# A nanobody against a PaaI family thioesterase

The target was a PaaI family thioesterase from the Terrabacteria group.

Target sequence: MRDVEESRRSGMWANLGARLTSEEEGLATVEACLTVERHGFSAGGAPFVHGGALAALADMAVASAAMTLAGPDQTIATVDLRVEYLRSATPGRLIADAQVRQRTNRLCFAQASVRQEDGTLVVEARSVLAYVRSPET

Starting nanobody, numbered sequentially along the chain: QVQLVESGGGLVQAGDSLRLSCAASGRSVPIYSMGWFRQAPGKERERVASILNKSDDTDYADSVKGRFTISRDNAKRTLYLQMNTLKPEDTAVYYCAARVAGGHTYWGQGTQVTVSS

Every structure and outcome here reflects a computed view of the interface, and none was measured in a laboratory.

## The loops facing the target's Glu5 and Glu23

The first variant combined S55A in CDR2 with G102S in CDR3. The binder's Ser55 had hydrogen-bonded through its backbone to the target's Glu25, and Gly102 through its backbone to the target's Glu5 and Glu23. Judged against the template (the best design so far), the predicted effect on binding was neutral, so the template stood. Ser102 kept only the Glu5 bond, while Ala55 and neighboring Lys54 lost their bonds to Glu25. These bonds were apparently dispensable in this setting.

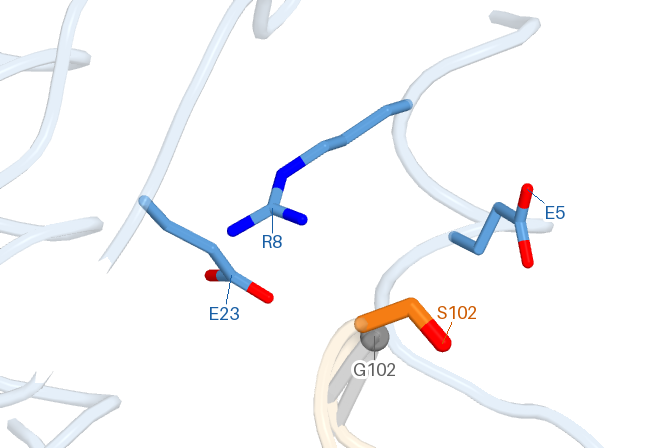
G102S beside the target's Glu5, Arg8 and Glu23, with the old side chain gray, the new one orange and target residues blue. These views use one predicted model apiece and draw its polar contacts as dashes; the discussion ignores those that don't recur across predictions.

Y32K in CDR1 was paired with T105I in CDR3. Tyr32 had rested against the target's Glu23, Glu24 and Thr68 and hydrogen-bonded to the Glu23 backbone; Thr105 had touched the target's Pro72 and bonded to its backbone. In silico, the pair looked like a large downgrade. No reliable binding arrangement emerged. Lysine might seem suited to two glutamates, but its flexible chain may have been a poor substitute for a flat ring.

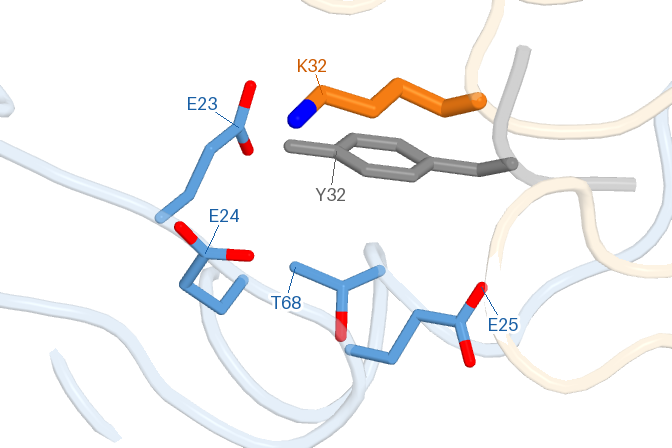
Y32K with the target's Glu23, Glu24, Glu25 and Thr68.

T105I was next combined with G102L, changing the threonine against the target's Pro72 and the glycine bonded to its Glu5 and Glu23. The variant was predicted to lose affinity. Leu102 leaned on Glu5 but kept only the Glu23 bond, Ile105 merely grazed Pro72, and the binder's His104 lost its hydrogen bond to the target's Asp3. Either mutation could have been responsible. Since this complex still formed with Ile105, Y32K became the likelier cause of the previous collapse.

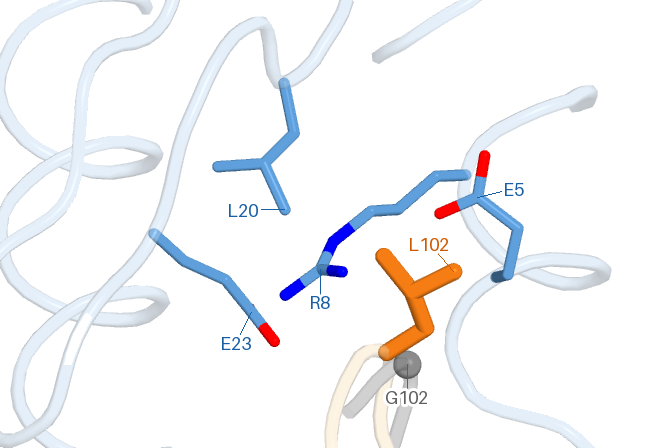
G102L with the target's Glu5, Arg8, Leu20 and Glu23.

## CDR1 and CDR3 around the target's Met67 to Pro72

S33F and R99V altered residues facing the end of a target helix and the loop after it. Ser33, in CDR1, had hydrogen-bonded to the backbone of the target's Ala70. Arg99, in CDR3, had bonded to the backbones of Ala70 and Gly71 while lying against Met67 and Pro72. For modelled binding, the pair was highly detrimental. The nanobody could not be placed with confidence, plausibly because neither new side chain could donate a hydrogen bond.

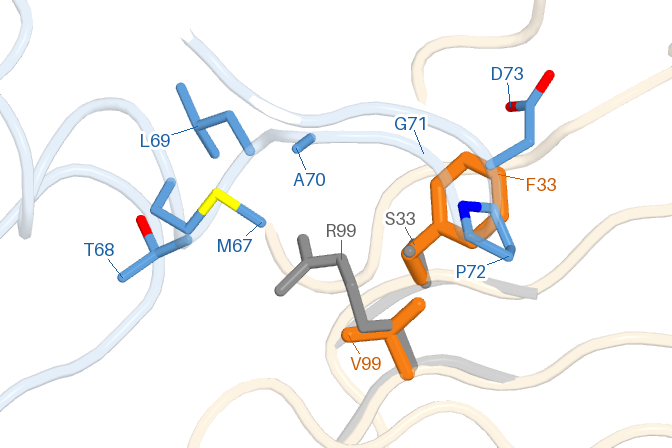
R99V and S33F laid onto the template's pose, with the target's Met67 through Asp73.

R99V then accompanied D59T, which replaced a CDR2 aspartate that had no persistent target contact. The computed effect on binding was a large reduction. Again no dependable pose was found. Although never tested alone, R99V was the natural suspect: arginine offers exposed backbone carbonyls several hydrogen-bond donors at the end of a long chain, and valine has neither the donors nor the reach.

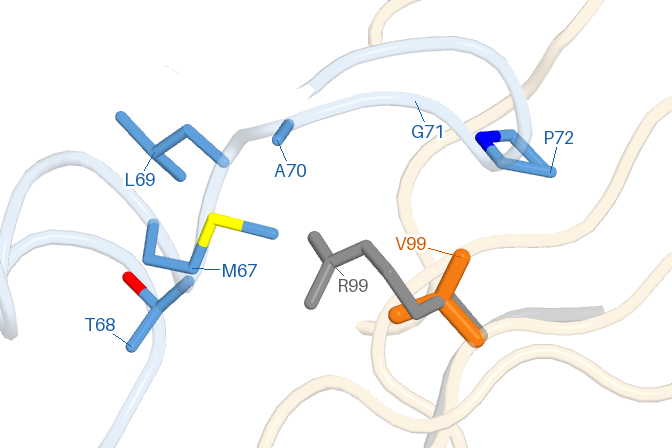
R99V with the target's Met67 through Pro72.

H104S shortened the CDR3 residue that had hydrogen-bonded to the target's Asp3. Computationally it looked like a wash, and it was not retained. Ser104 made the bond too, suggesting that a small polar group sufficed. The binder's Arg99 meanwhile traded its bond to the target's Gly71 backbone for one to the Thr68 backbone.

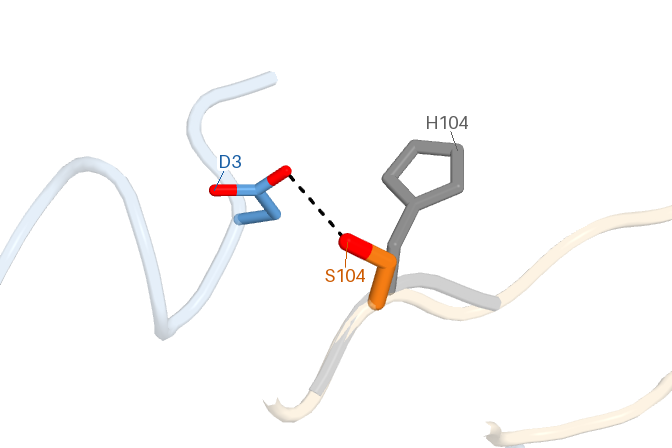
H104S with the target's Asp3.

S33D and A98N changed the serine bonded to the target's Ala70 and a CDR3 alanine that only brushed its Pro72. The variant was expected to lose much of the template's affinity. Its position on the target was uncertain. Aspartate cannot normally donate a hydrogen bond to a backbone carbonyl, and Asn98 may have crowded the CDR3 base, but the two effects could not be separated.

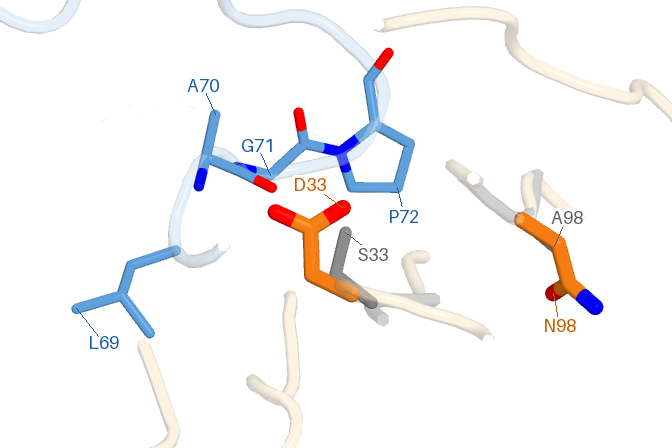
S33D and A98N laid onto the template's pose, with the target's Leu69, Ala70, Gly71 and Pro72.

A101P replaced a CDR3 alanine in glancing contact with the target's Glu23. For predicted binding it was neutral, leaving the template unchanged. Pro101 touched Glu23 just as lightly, so the loop apparently accepted a compact, rigid residue without profiting from it.

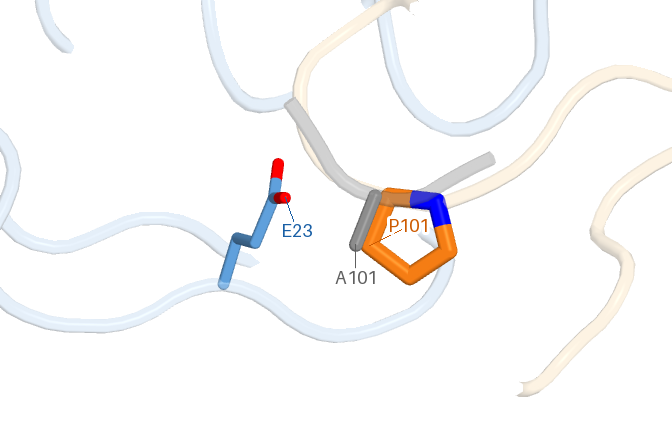
A101P with the target's Glu23.

S33T came with D56G in CDR2. Ser33 had supplied the bond to the target's Ala70, whereas Asp56 had no lasting contact. The predicted effect on binding was an improvement, and this variant became the template. Thr33 preserved the bond and also nestled against the target's Leu69 and Ala70. Unlike phenylalanine or aspartate, threonine kept the hydroxyl, adding only a methyl group. That offered a likely explanation, although Gly56, still out of contact, may have helped by changing loop flexibility or removing a negative charge.

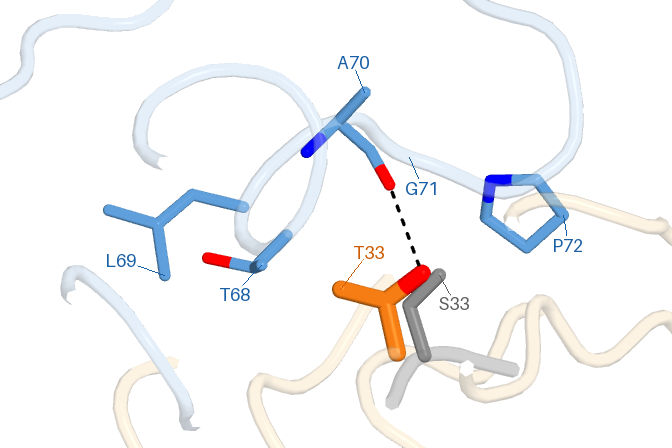
S33T with the target's Thr68 through Pro72.

## CDR1 and CDR2 between the target's Glu25 and Asn105

Y32F removed the hydroxyl from the ring that lay against the target's Glu23, Glu24 and Thr68 and bonded to the Glu23 backbone. In silico it looked like an upgrade, and it was carried forward. Phe32 kept the packing without the hydrogen bond. Elsewhere, the binder's Leu52 gained contact with the target's Glu25, while its Asp59 and Trp107 lost contacts with the target's Asn105 and Thr137, respectively. The ring evidently mattered more than the hydroxyl, whose bond may not have repaid the cost of shedding water.

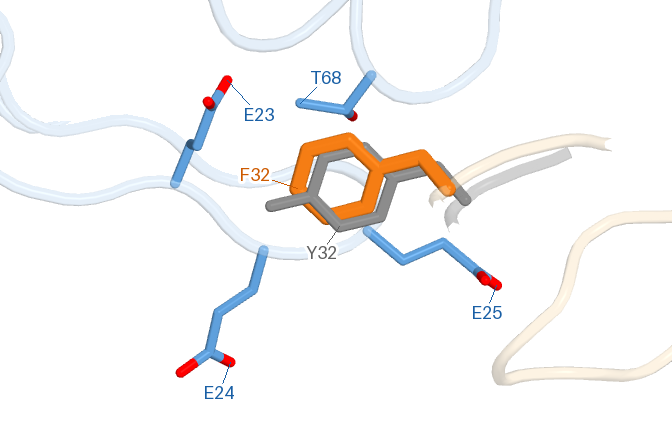
Y32F with the target's Glu23, Glu24, Glu25 and Thr68.

L52P changed the CDR2 leucine that sat against the target's Glu25 and Leu69. The variant was predicted to bind less tightly than the template. Pro52 only skimmed Glu25. The binder's Thr33 shifted toward the target's Gly71, losing its Leu69 contact and Ala70 bond, and Ser55 lost a bond to Glu25. New Glu25 contacts from the binder's Phe32 and Asn53 apparently could not make up for the disturbed packing around Leu69.

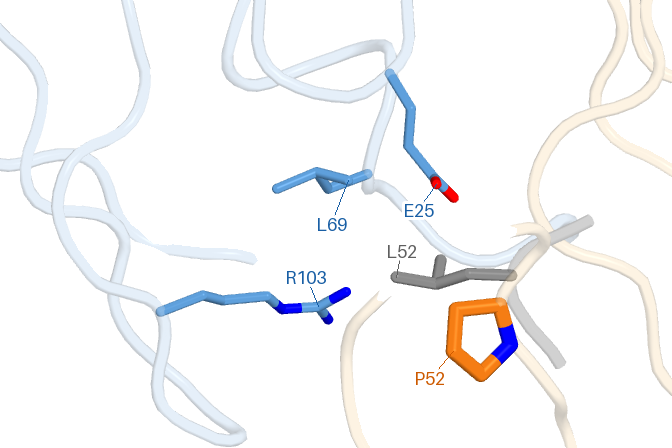
L52P with the target's Glu25, Leu69 and Arg103.

L52E was combined with G102I, replacing the same leucine and the glycine whose backbone bonded to the target's Glu23. For computed binding, the pair was strongly detrimental. Glu52 formed a salt bridge with the target's Arg103 but gave up the packing against Glu25 and Leu69. Ile102 kept the Glu23 bond and touched the target's Glu5. A carboxylate probably suited this spot poorly, between a leucine and another acid, though Ile102 may have shared the blame.

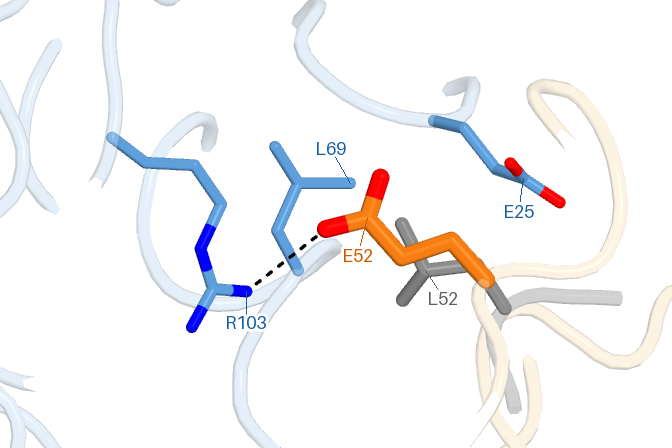
L52E with the target's Glu25, Leu69 and Arg103.

M34W in CDR1 and D59H in CDR2 changed residues that had only grazed the target, at its Pro72 and Asn105 respectively. The modelled effect on binding was an improvement, and both mutations entered the template. His59 settled against Asn105, while Trp34 remained marginal to the interface. The binder's Arg47 gained a salt bridge with the target's Asp73 and Arg99 regained contact with Met67, although Thr105 lost its Pro72 bond. Removing the charge at position 59 may have freed Arg47, or Trp34 may have reshaped the loops from within; neither mutation was tested alone.

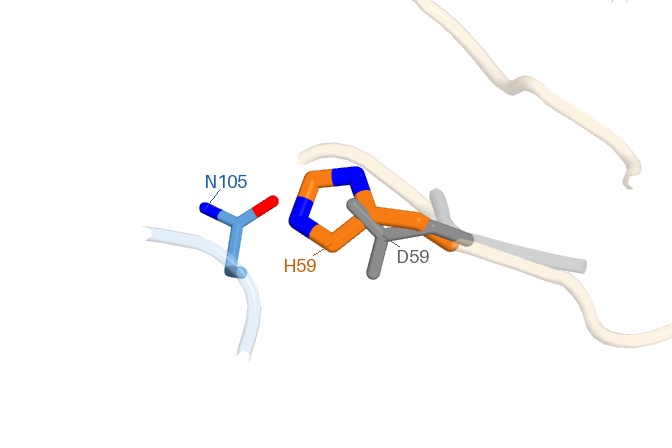
D59H with the target's Asn105.

## The CDR3 tip and CDR2 along the target's Glu23 to Glu25

A101Y put a large ring where alanine had scarcely reached the target's Glu23. Computationally it looked like a downgrade. Tyr101 made fuller contact with Glu23 and the binder's Thr105 recovered its bond to the target's Pro72, but Thr33 lost its packing against Leu69 and Ala70. Unlike the compact proline, tyrosine may have pushed the nanobody off more valuable contacts.

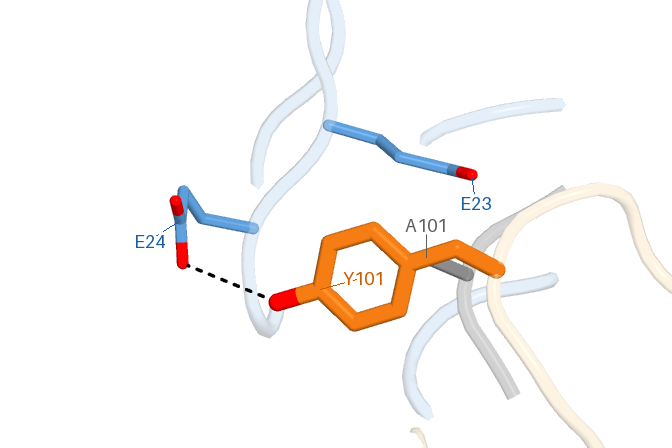
A101Y with the target's Glu23 and Glu24.

A97L and G102K enlarged two CDR3 residues: Ala97 had rested on the target's Pro72, and Gly102 had bonded to its Glu23. The variant was expected to lose a great deal of affinity. Leu97 still met Pro72, and Lys102 kept the Glu23 bond while adding packing and a backbone bond with the target's Glu5. The binder's Leu52 lost contact with Glu25. These contacts did not explain so large a decline, though crowding was possible.

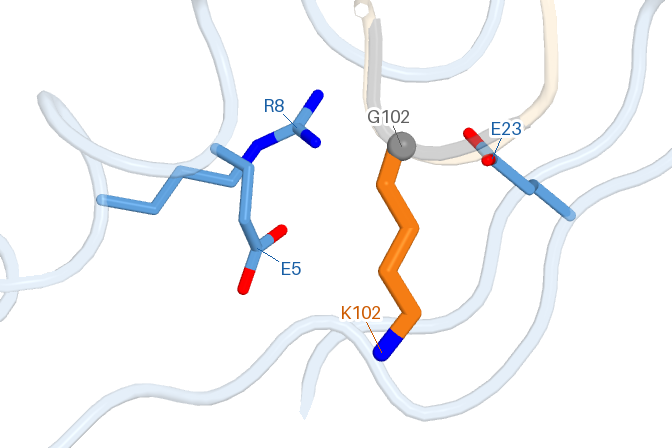
G102K with the target's Glu5, Arg8 and Glu23.

S55R was paired with A101L. Ser55 had bonded to the target's Glu25 through both backbone and side chain, and Ala101 had lightly touched Glu23. For predicted binding, the pair was detrimental. Arg55 kept only the backbone bond and formed no salt bridge. Leu101 pressed against Glu23, and the binder's Asn53 gained a bond to Glu25 as Leu52 lost contact with it. Bulk at either mutated position could have been at fault.

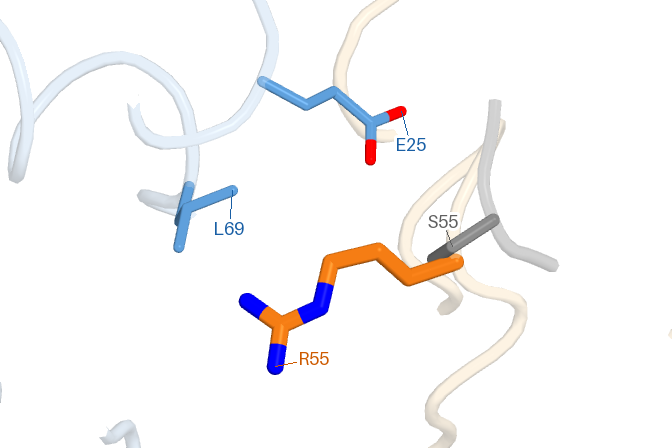
S55R with the target's Glu25 and Leu69.

L52G removed the side chain that lay against the target's Glu25 and Leu69. The computed effect on binding was a reduction. Gly52 hardly reached Glu25, and although the binder's Asn53 gained a bond there, Arg47 lost its salt bridge to the target's Asp73. As with proline and glutamate, contact with Leu69 disappeared, supporting a role for leucine's hydrophobic reach.

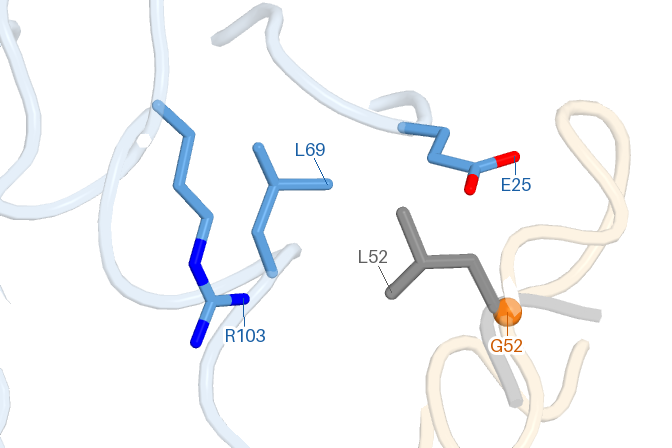
L52G with the target's Glu25, Leu69 and Arg103.

S55R was also tried with T105M, changing the serine bonded to the target's Glu25 and the threonine against its Pro72. In silico, this looked like a downgrade. Met105 still touched Pro72, but the binder's Arg99 lost its bond to the target's Gly71. Once more Arg55 kept only the backbone bond, and Leu52 left Glu25 as Asn53 bonded to it. Because alanine had been tolerated at position 55, arginine's bulk seemed a likelier problem than the missing hydroxyl, though Met105 may have contributed.

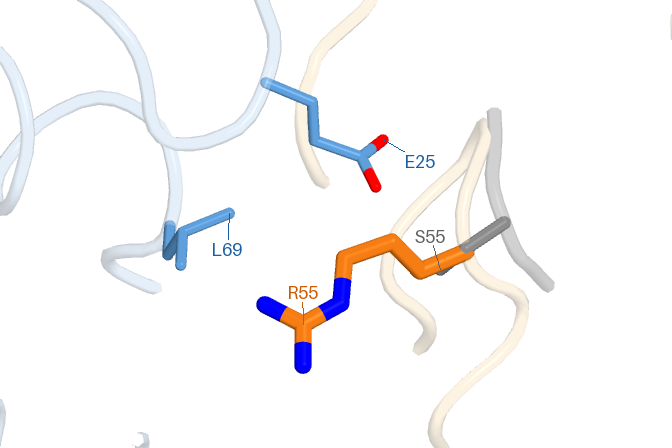
S55R with the target's Glu25 and Leu69.

## The interface as a whole

The best design carried Y32F, S33T, M34W, D56G and D59H. It was predicted to bind far better than the starting nanobody, with a confidently modelled interface.

Final sequence: QVQLVESGGGLVQAGDSLRLSCAASGRSVPIFTWGWFRQAPGKERERVASILNKSGDTHYADSVKGRFTISRDNAKRTLYLQMNTLKPEDTAVYYCAARVAGGHTYWGQGTQVTVSS

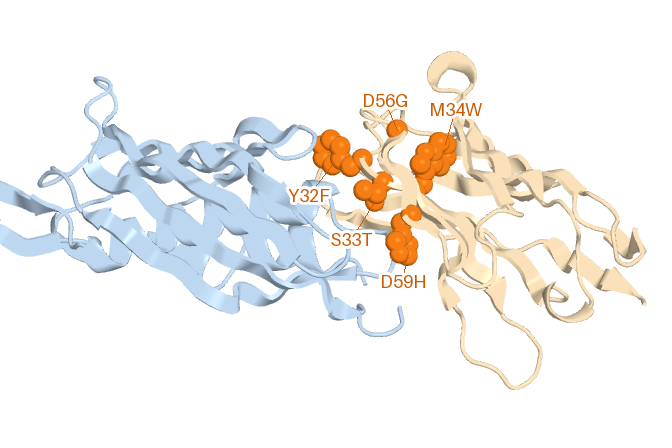
The final complex, with the target pale blue, the binder pale orange and side chains that differ from the start as orange spheres.

The predictions favored a binder fitted closely to the target's Met67 to Gln74 segment. There, the binder's Arg99 bonded to the backbones of Ala70, Gly71 and Gln74, and the small, hydroxyl-bearing Thr33 combined a bond with packing. Its Phe37, Ala97 and Thr105 surrounded the target's Pro72, and Arg47 paired with Asp73. Along the target's Glu23 to Glu25, the preference was for nonpolar side chains at two binder positions: phenylalanine at 32, and leucine at 52, which also reached Leu69. The binder's His59 against the target's Asn105 and its Trp34 were favored as a pair.

The predictions argued against shortening Leu52 or placing a bulky residue at binder position 101. With less certainty, because the mutations came in pairs, they also disfavored replacing Arg99, putting an aromatic or acidic residue at 33, and enlarging 55, 97, 102 or 105 substantially. Variants that placed lysine or arginine near the target's glutamates all fared worse in the models, so close fit appeared a better guide here than opposite charge.